The target is an SH3 domain-containing protein from Pseudomonadota: MHYEVIQRHRSEYPAPITFSRGAPLFVGERYEGAEGWEDWYFCSTPGQREGWVPAQVFNMTAPGAGVAMEDYTARELDVEVGERLEGGRELGGWLWCSRTGGEAGWVPLDCLQEVSA

The starting binder is a nanobody (VHH) of 125 residues: EVQLVESGGGLVQPGGSLRLSCAASGFPIRTYVMSWVRQAPGKGLEWIGRIGLSGSTDYNPSLKSLVTISRDNSKNTLYLQMNSLRAEDTATYYCAKGKKIPIGPGEALEVFDYWGQGTTVTVSS

Here is the predicted structure of the unmutated complex.
């Protein structure tokens, strides 16, 4: 799928939470706010900063604890209006995007428009 | 009902030490980032530090050598150990429960949604 950036996006966070399948997670609060962030949890892994993690990528094993069911990174891609990107997996209102031959990361779906050609 | 109750304050001489406690009820402290904040008389709020979900801590750089934050999840209690106290450390000390507001997948703003009543520490000869 090809996309065009229709709204600029910048990440302000330099060290996004990143883990592999099977990693133990400390699971905190579920976000109870704005639409589009339902089912995201504030989590931590040993040795990393806390970050938001979609419920789809982990299983809760006990109160405050979980296990990763897949690899995940919260790394975002900085994008400018008019860029063309290839989209992959969609998760929680974000799209995993890549530049041709280049950098990849999460981009909000609201910043993107699918293009036919 | 969320409730936070600080204790352990009092009069202490310069150079002394004090351990403050914050008993939490209505939520398990292990699932929230917890903070200590203080307010000296006539001054604004000053962030002291936090303890995260993993138990890792971060401190205000100006206070880092003087304080240690810890918790006991089984007692649902947060602690602040203060050492080498000075007159300028005279303040009301509060524990606070954070609420995280997402900015992006790896980013959040923190808003303190519940505070204790505070415990007063006076450092004086």
């Amino acid at each position: 799928m090809h996309y065009e950036v229709i709204q600029r996006h910048r990440s302000e966070y330099p060290a996004p939470i990143t883990f592999s399948r099977g990693a133990p997670l400390f699971v905190g609060e579920r976000y109870e706010g704005a639409e589009g962030w339902e089912d995201w949890y504030f989590c931590s892994t040993p040795g990393q900063r806390e970050g938001w993690v979609p419920a789809q990528v982990f299983n809760m094993t006990a109160p405050g604890a979980g296990v990763a069911m897949e690899d995940y990174t919260a790394r975002e891609l900085d994008v400018e209006v008019g860029e063309r990107l290839e989209g992959g997996r969609e998760l929680g209102g974000w799209l995993w995007c890549s530049r041709t031959g280049g950098e990849a990361g999460w981009v909000p779906l609201d910043c993107l428009q699918e293009v036919s050609a | 009902e969320v409730q936070l109750v600080e204790s352990g304050g009092g009069l202490v001489q310069p150079g002394g030490s004090l351990r403050l406690s914050c008993a939490a009820s209505g939520f398990p402290i292990r699932t929230y980032v917890m903070s200590w904040v203080r307010q000296a008389p006539g001054k604004g709020l000053e962030w002291i530090g936090r303890i995260g979900l993993s138990g890792s801590t971060d401190y205000n750089p100006s206070l880092k050598s003087l304080v240690t934050i810890s918790r006991d999840n089984s007692k649902n209690t947060l602690y602040l150990q203060m050492n080498s106290l000075r007159a300028e450390d005279t303040a009301t000390y509060y524990c606070a429960k954070g609420k995280k507001i997402p900015i992006g997948p790896g980013e959040a703003l923190e808003v303190f949604d519940y505070w204790g009543q505070g415990t007063t520490v006076t450092v004086s000869s």

The site spans several strands and their neighbouring loops. The nanobody's CDR1 lies beside target Glu29, CDR2 sits against target Phe26 and Glu50, and CDR3 stretches over an aromatic surface that includes target Phe42, Trp52 and Trp94. Residues are numbered sequentially along each chain, not by an antibody scheme.

All structures and binding effects here are computed predictions, not laboratory measurements. Each round makes one edit to the template, meaning the best design so far.

Problem: What does Pro105Tyr do in CDR3?

Solution: It is predicted to be neutral, so the template stays. Proline rests against target Ala74 and Trp94 and shares a backbone hydrogen bond with target Trp52. Tyrosine also reaches target Trp40, Tyr72, Glu76 and Trp106, hydrogen bonding with Tyr72 and Glu76, while binder Gly106 takes over the Trp52 bond. However, binder Lys100 loses its backbone bond to target Glu29, which may offset the extra packing.

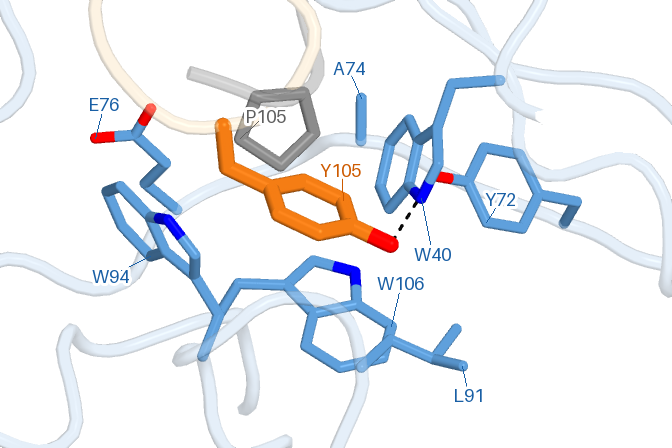
Pro105Tyr, with the old side chain in gray, the new in orange and target residues, including Trp40, Tyr72, Trp94 and Trp106, in blue. Here and below, any dashes link polar atoms that lie close in one sampled model; only those that persist from model to model count as bonds in the text.

Problem: How does Thr31Leu fare in CDR1?

Solution: The prediction is neutral, and the edit is not kept. Threonine and leucine both only graze target Val27, Gly28, Glu29 and Gly64, so the larger hydrophobic side chain apparently finds nothing more to cover.

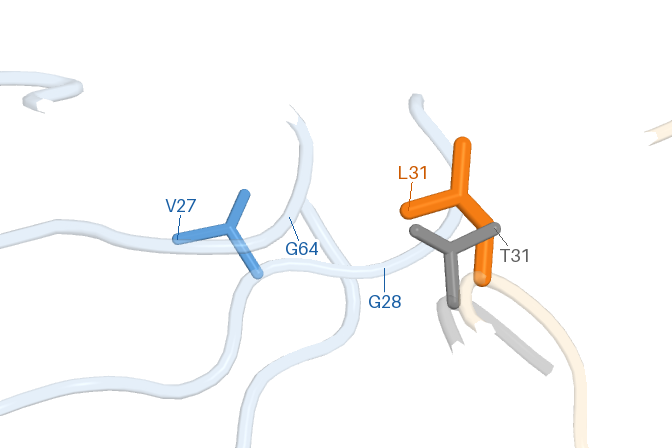
Thr31Leu beside target Val27, Gly28 and Gly64.

Problem: What happens when Gly106Thr adds a side chain in CDR3?

Solution: Predicted binding is about the same, and glycine stays. Glycine lightly brushes target Tyr13, Glu50, Ala74 and Glu76, whereas threonine settles against target Pro16. The loop seems able to accommodate a short, branched side chain without profiting from it.

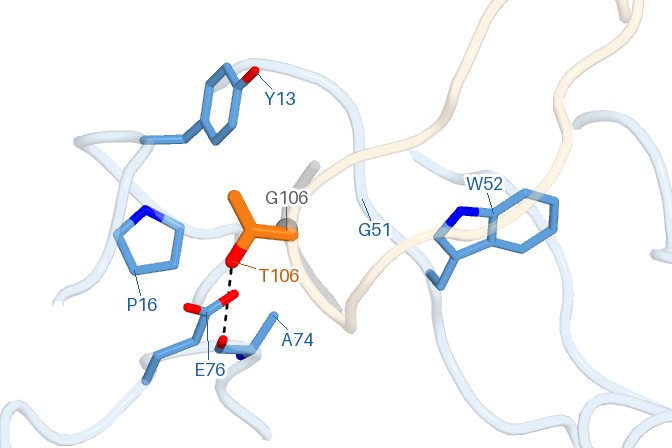
Gly106Thr among target Tyr13, Pro16, Trp52 and Glu76.

Problem: What about Gly106Lys at the same position?

Solution: This edit is predicted to be deleterious and is dropped. Where glycine makes only glancing contact, lysine lies against target Trp37, Trp40, Trp94 and Trp106 and forms a backbone hydrogen bond to target Tyr13. Meanwhile, binder Pro102 loses its packing with target Trp37 and Trp52, and binder Pro105 with target Ala74. Fitting the long side chain probably displaces the surrounding loop.

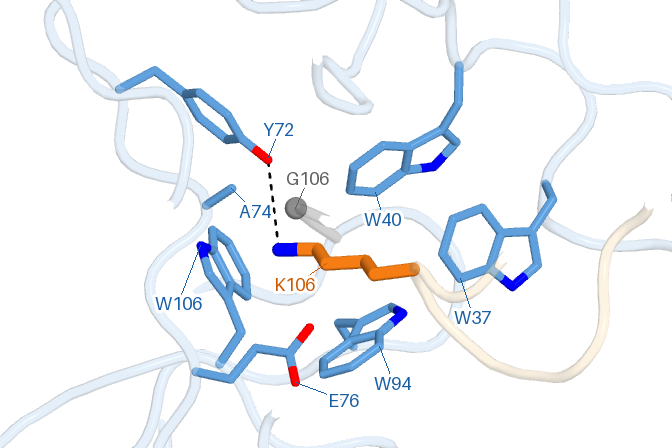
Gly106Lys, with the old binder laid onto the new pose, near target Trp37, Trp40, Trp94 and Trp106.

Problem: How does Ser54Leu in CDR2 affect the design?

Solution: It gives a far poorer predicted binder, so serine stays. Serine sits against target Phe26, but the leucine variant cannot be placed on the target with confidence. There may be room only for a small residue, although no reliable new contacts are available to check that idea.

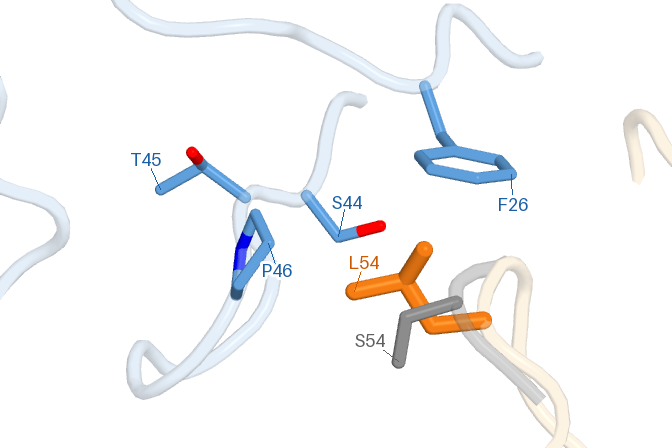
Ser54Leu near target Phe26, Ser44, Thr45 and Pro46.

Problem: What follows from Arg30Phe in CDR1?

Solution: The edit is predicted to be beneficial and joins the template. Arginine scarcely reaches target Pro63, while phenylalanine lies against target Gly64. Glycine leaves its backbone accessible, which plausibly suits a flat ring better than a flexible, charged chain. In CDR3, binder Gly106 also gains a backbone hydrogen bond to target Tyr13.

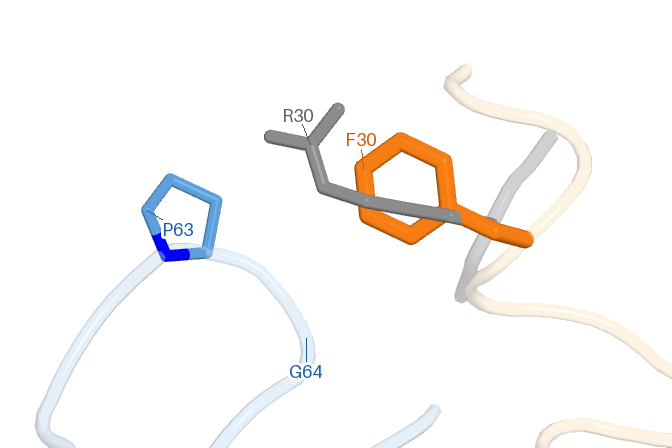
Arg30Phe beside target Pro63 and Gly64.

Problem: What is the effect of Leu53Asp in CDR2?

Solution: It comes out neutral in the prediction, and leucine is retained. Leucine contacts target Phe26, Gly28, Cys43 and Glu50, with a backbone hydrogen bond to the last. Aspartate gives these up and puts a negative charge near that glutamate. Binder Arg50 loses its salt bridge to target Glu50, and binder Phe30 its packing with target Gly64.

In exchange, binder Arg50 escapes the like charge of target Arg49, binder Pro102 meets target Leu91, and binder Glu107 gains a backbone hydrogen bond to target Trp52. These shifts may compensate, but the contacts do not fully explain the tie.

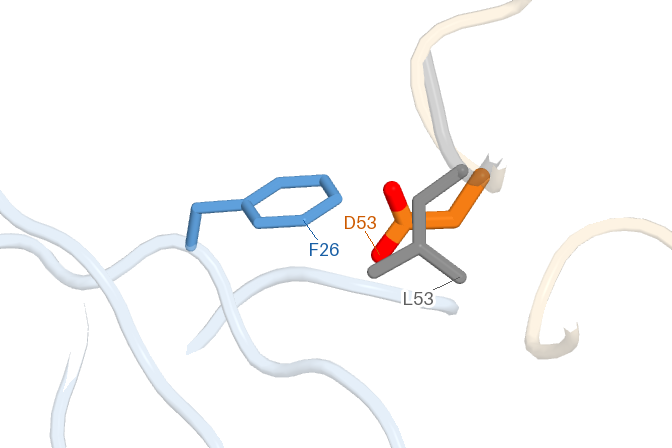
Leu53Asp, with the old binder laid onto the new pose, near target Phe26.

Problem: Does Ile103Leu in CDR3 change predicted binding?

Solution: Its predicted effect is neutral, leaving the template as it is. Isoleucine makes a backbone hydrogen bond to target Trp94, whereas leucine only skims that residue. This suggests that the bond contributes little.

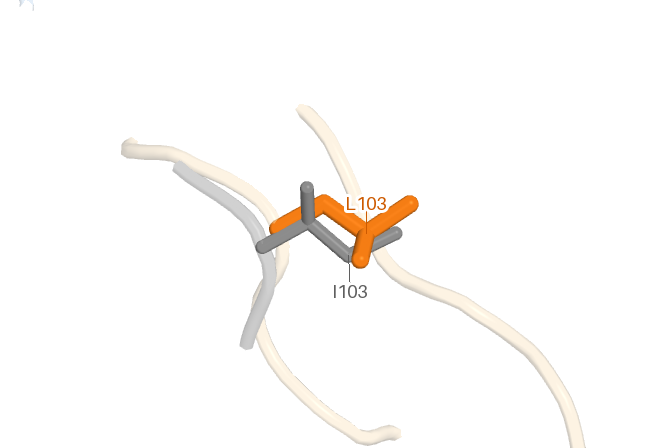
Ile103Leu, with no target residue close enough to be drawn.

Problem: What does Thr31Val do in CDR1?

Solution: The variant is an equivalent predicted binder and is set aside. Replacing threonine's hydroxyl with a methyl turns a faint contact into packing against target Gly28 and a hydrogen bond between its backbone and that of target Glu29. The contacts do not explain why this closer fit earns nothing.

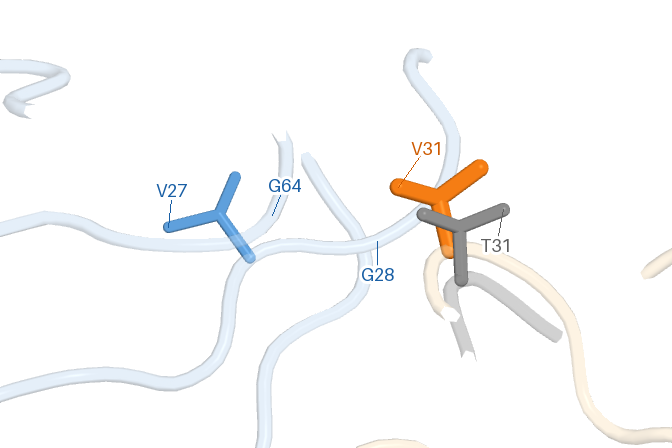
Thr31Val beside target Val27, Gly28 and Gly64.

Problem: How does the design respond to Lys100Ala in CDR3?

Solution: It becomes a better predicted binder, and the edit is carried forward. Lysine lies against target Glu29, Phe42 and Trp52, without forming a salt bridge to the glutamate. Alanine gives up the Glu29 packing but keeps the backbone hydrogen bond to it, along with the aromatic contacts. A methyl group may supply what matters here without the cost of confining a long, charged chain. The gain comes despite binder Glu110 now sitting near the like charge of target Glu50.

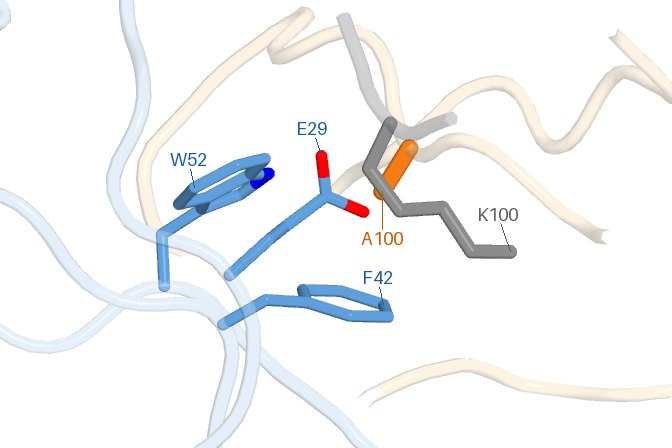
Lys100Ala among target Glu29, Phe42 and Trp52.

Problem: With Ala100 in the template, how does Thr31Val fare?

Solution: Again it is predicted to be neutral, and threonine stays. As before, valine replaces a light touch with packing against target Gly28 and a backbone hydrogen bond to target Glu29, so the CDR3 edit seems not to alter this position's preferences.

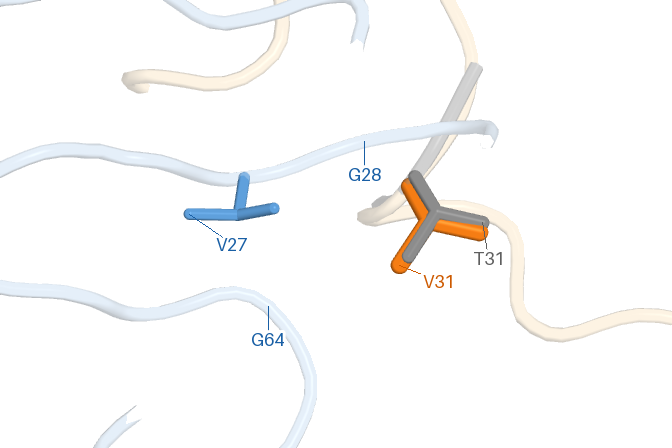
Thr31Val near target Val27, Gly28 and Gly64.

Problem: And what of Thr31Leu on this template?

Solution: Predicted binding is essentially unchanged, so the edit is left out. Like threonine, leucine remains at the fringe of target Val27, Gly28, Glu29 and Gly64. Added hydrophobicity appears to matter little here.

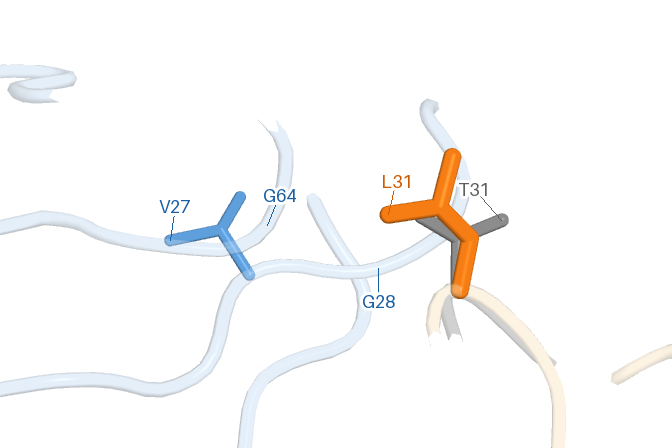
Thr31Leu near target Val27, Gly28 and Gly64.

Problem: What comes of Ile103Met in CDR3?

Solution: The edit is predicted to be neutral and is not adopted. In this template isoleucine only grazes target Trp94, and methionine does the same. With so little contact, swapping a branched side chain for a flexible one probably makes little difference to the interface.

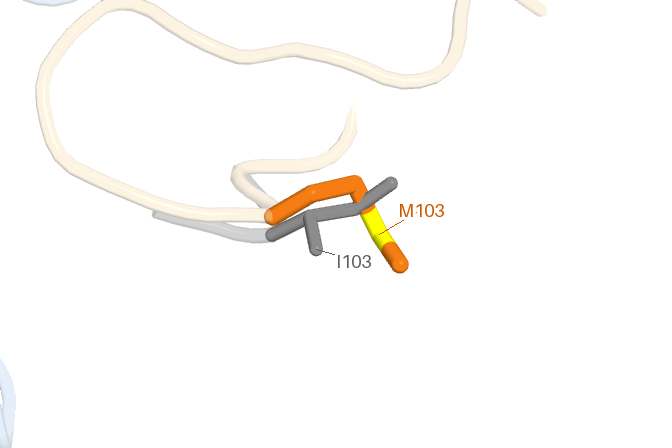
Ile103Met, with no target residue near enough to appear.

Problem: What does Pro102Lys do in CDR3?

Solution: It is predicted to be beneficial, and the variant becomes the template. Proline contacts target Tyr31, Trp37 and Trp52, and lysine trades Trp37 for Trp40 while keeping the others. Aromatic rings can suit both lysine's hydrocarbon stem and its positive tip.

Removing the rigid proline may also let the loop resettle. Binder Lys99 gains a salt bridge to target Glu29, binder Glu110 meets target Phe42, and binder Pro105 shifts from target Ala74 to Glu76. The local and wider effects cannot be separated.

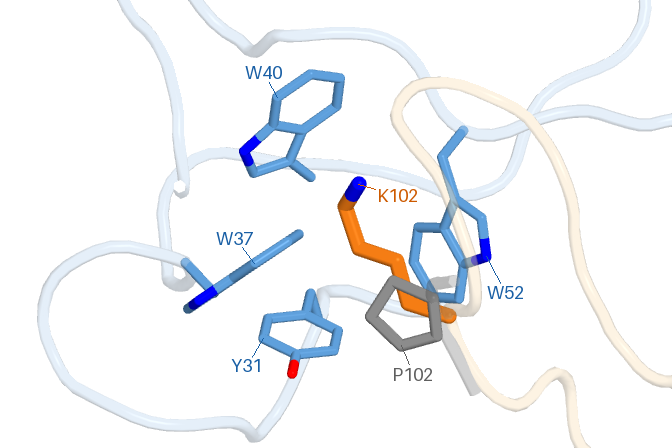
Pro102Lys among target Tyr31, Trp37, Trp40 and Trp52.

Problem: How does Leu53Tyr fare in CDR2?

Solution: The result is a poorer predicted binder, so leucine stays. Tyrosine keeps leucine's contacts with target Phe26, Gly28, Cys43 and Glu50, adds target Val27 and Phe42, and hydrogen bonds to the backbone of target Glu29. Yet binder Lys99 loses its salt bridge to that glutamate, and binder Phe30 loses the contact it has in the template with target Pro63. Since the smaller aspartate is tolerated on an earlier template, the trouble may be bulk that disturbs neighbouring loops.

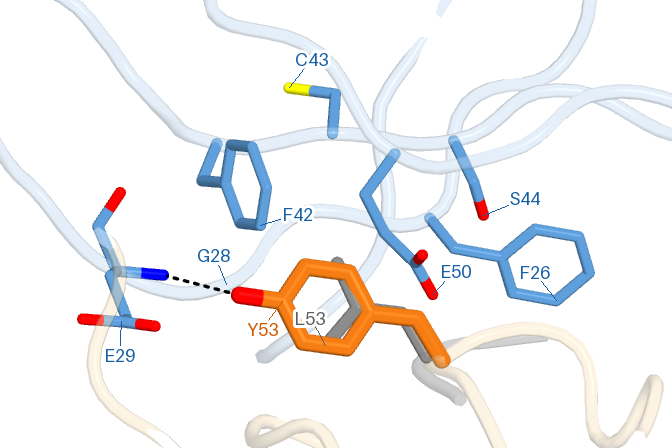
Leu53Tyr among target Phe26, Gly28, Glu29, Phe42 and Glu50.

Problem: What is the effect of Gly106Met in CDR3?

Solution: It is predicted to be deleterious, and the template keeps glycine. Here glycine makes backbone hydrogen bonds with target Tyr13 and Trp52, which methionine exchanges for packing against target Trp40, Trp94 and Trp106. Binder Ala108 picks up a bond to target Tyr13, but binder Phe30, Leu53 and Pro105 lose their packing with target Pro63, Gly28 and Glu76, respectively. As with lysine, a side chain long enough to reach the tryptophans seems to pull other contacts apart.

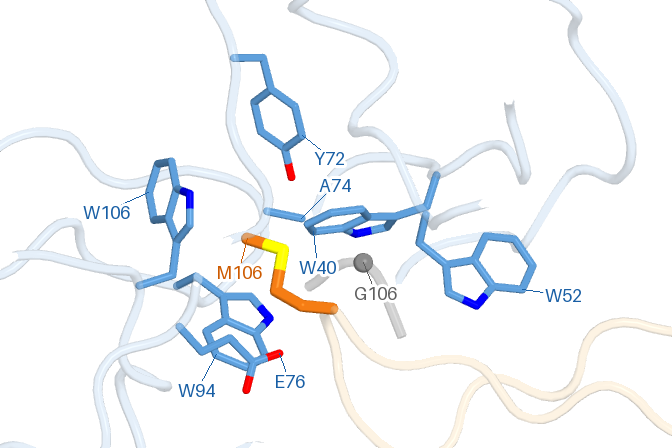
Gly106Met near target Trp40, Trp52, Trp94 and Trp106.

The best design overall is Arg30Phe + Lys100Ala + Pro102Lys, a far better predicted binder than the start, with a confidently modelled interface.

Its sequence is: EVQLVESGGGLVQPGGSLRLSCAASGFPIFTYVMSWVRQAPGKGLEWIGRIGLSGSTDYNPSLKSLVTISRDNSKNTLYLQMNSLRAEDTATYYCAKGKAIKIGPGEALEVFDYWGQGTTVTVSS

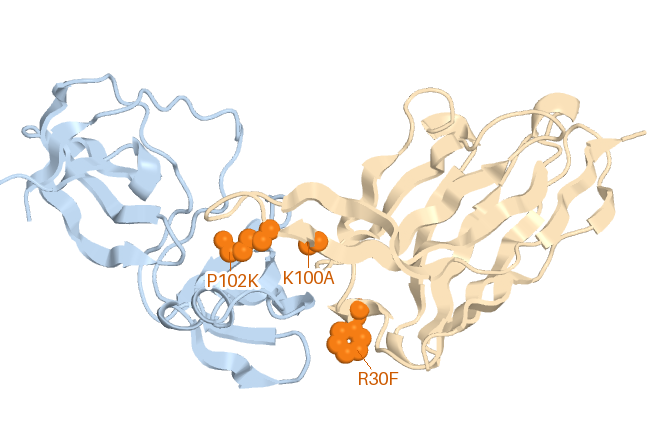
The whole final complex, with the target in pale blue, the binder in pale orange and the side chains that differ from the start as orange spheres.

Against this target, the predictions favor a CDR3 that covers the aromatic surface while keeping its backbone hydrogen bonds. That means a small residue at binder position 100 against target Phe42 and Trp52, a lysine at 102 among target Tyr31, Trp40 and Trp52, and glycine, or a short side chain such as threonine, at 106. In CDR1 they favor an aromatic ring at 30 over target Pro63 and Gly64. In CDR2 they favor a small serine at 54 beside target Phe26, and a modestly sized residue such as leucine at 53. Salt bridges complete the modelled interface, pairing binder Arg50, Asp58 and Lys99 with target Glu50, Arg49 and Glu29, respectively.

Binder positions 31, 103 and 105 tolerate the edits tried without a predicted gain. The predictions argue against leucine at 54 above all, and also against tyrosine at 53 and long side chains at 106. Extra contacts at one residue are a poor guide on this surface when they cost the binder contacts elsewhere.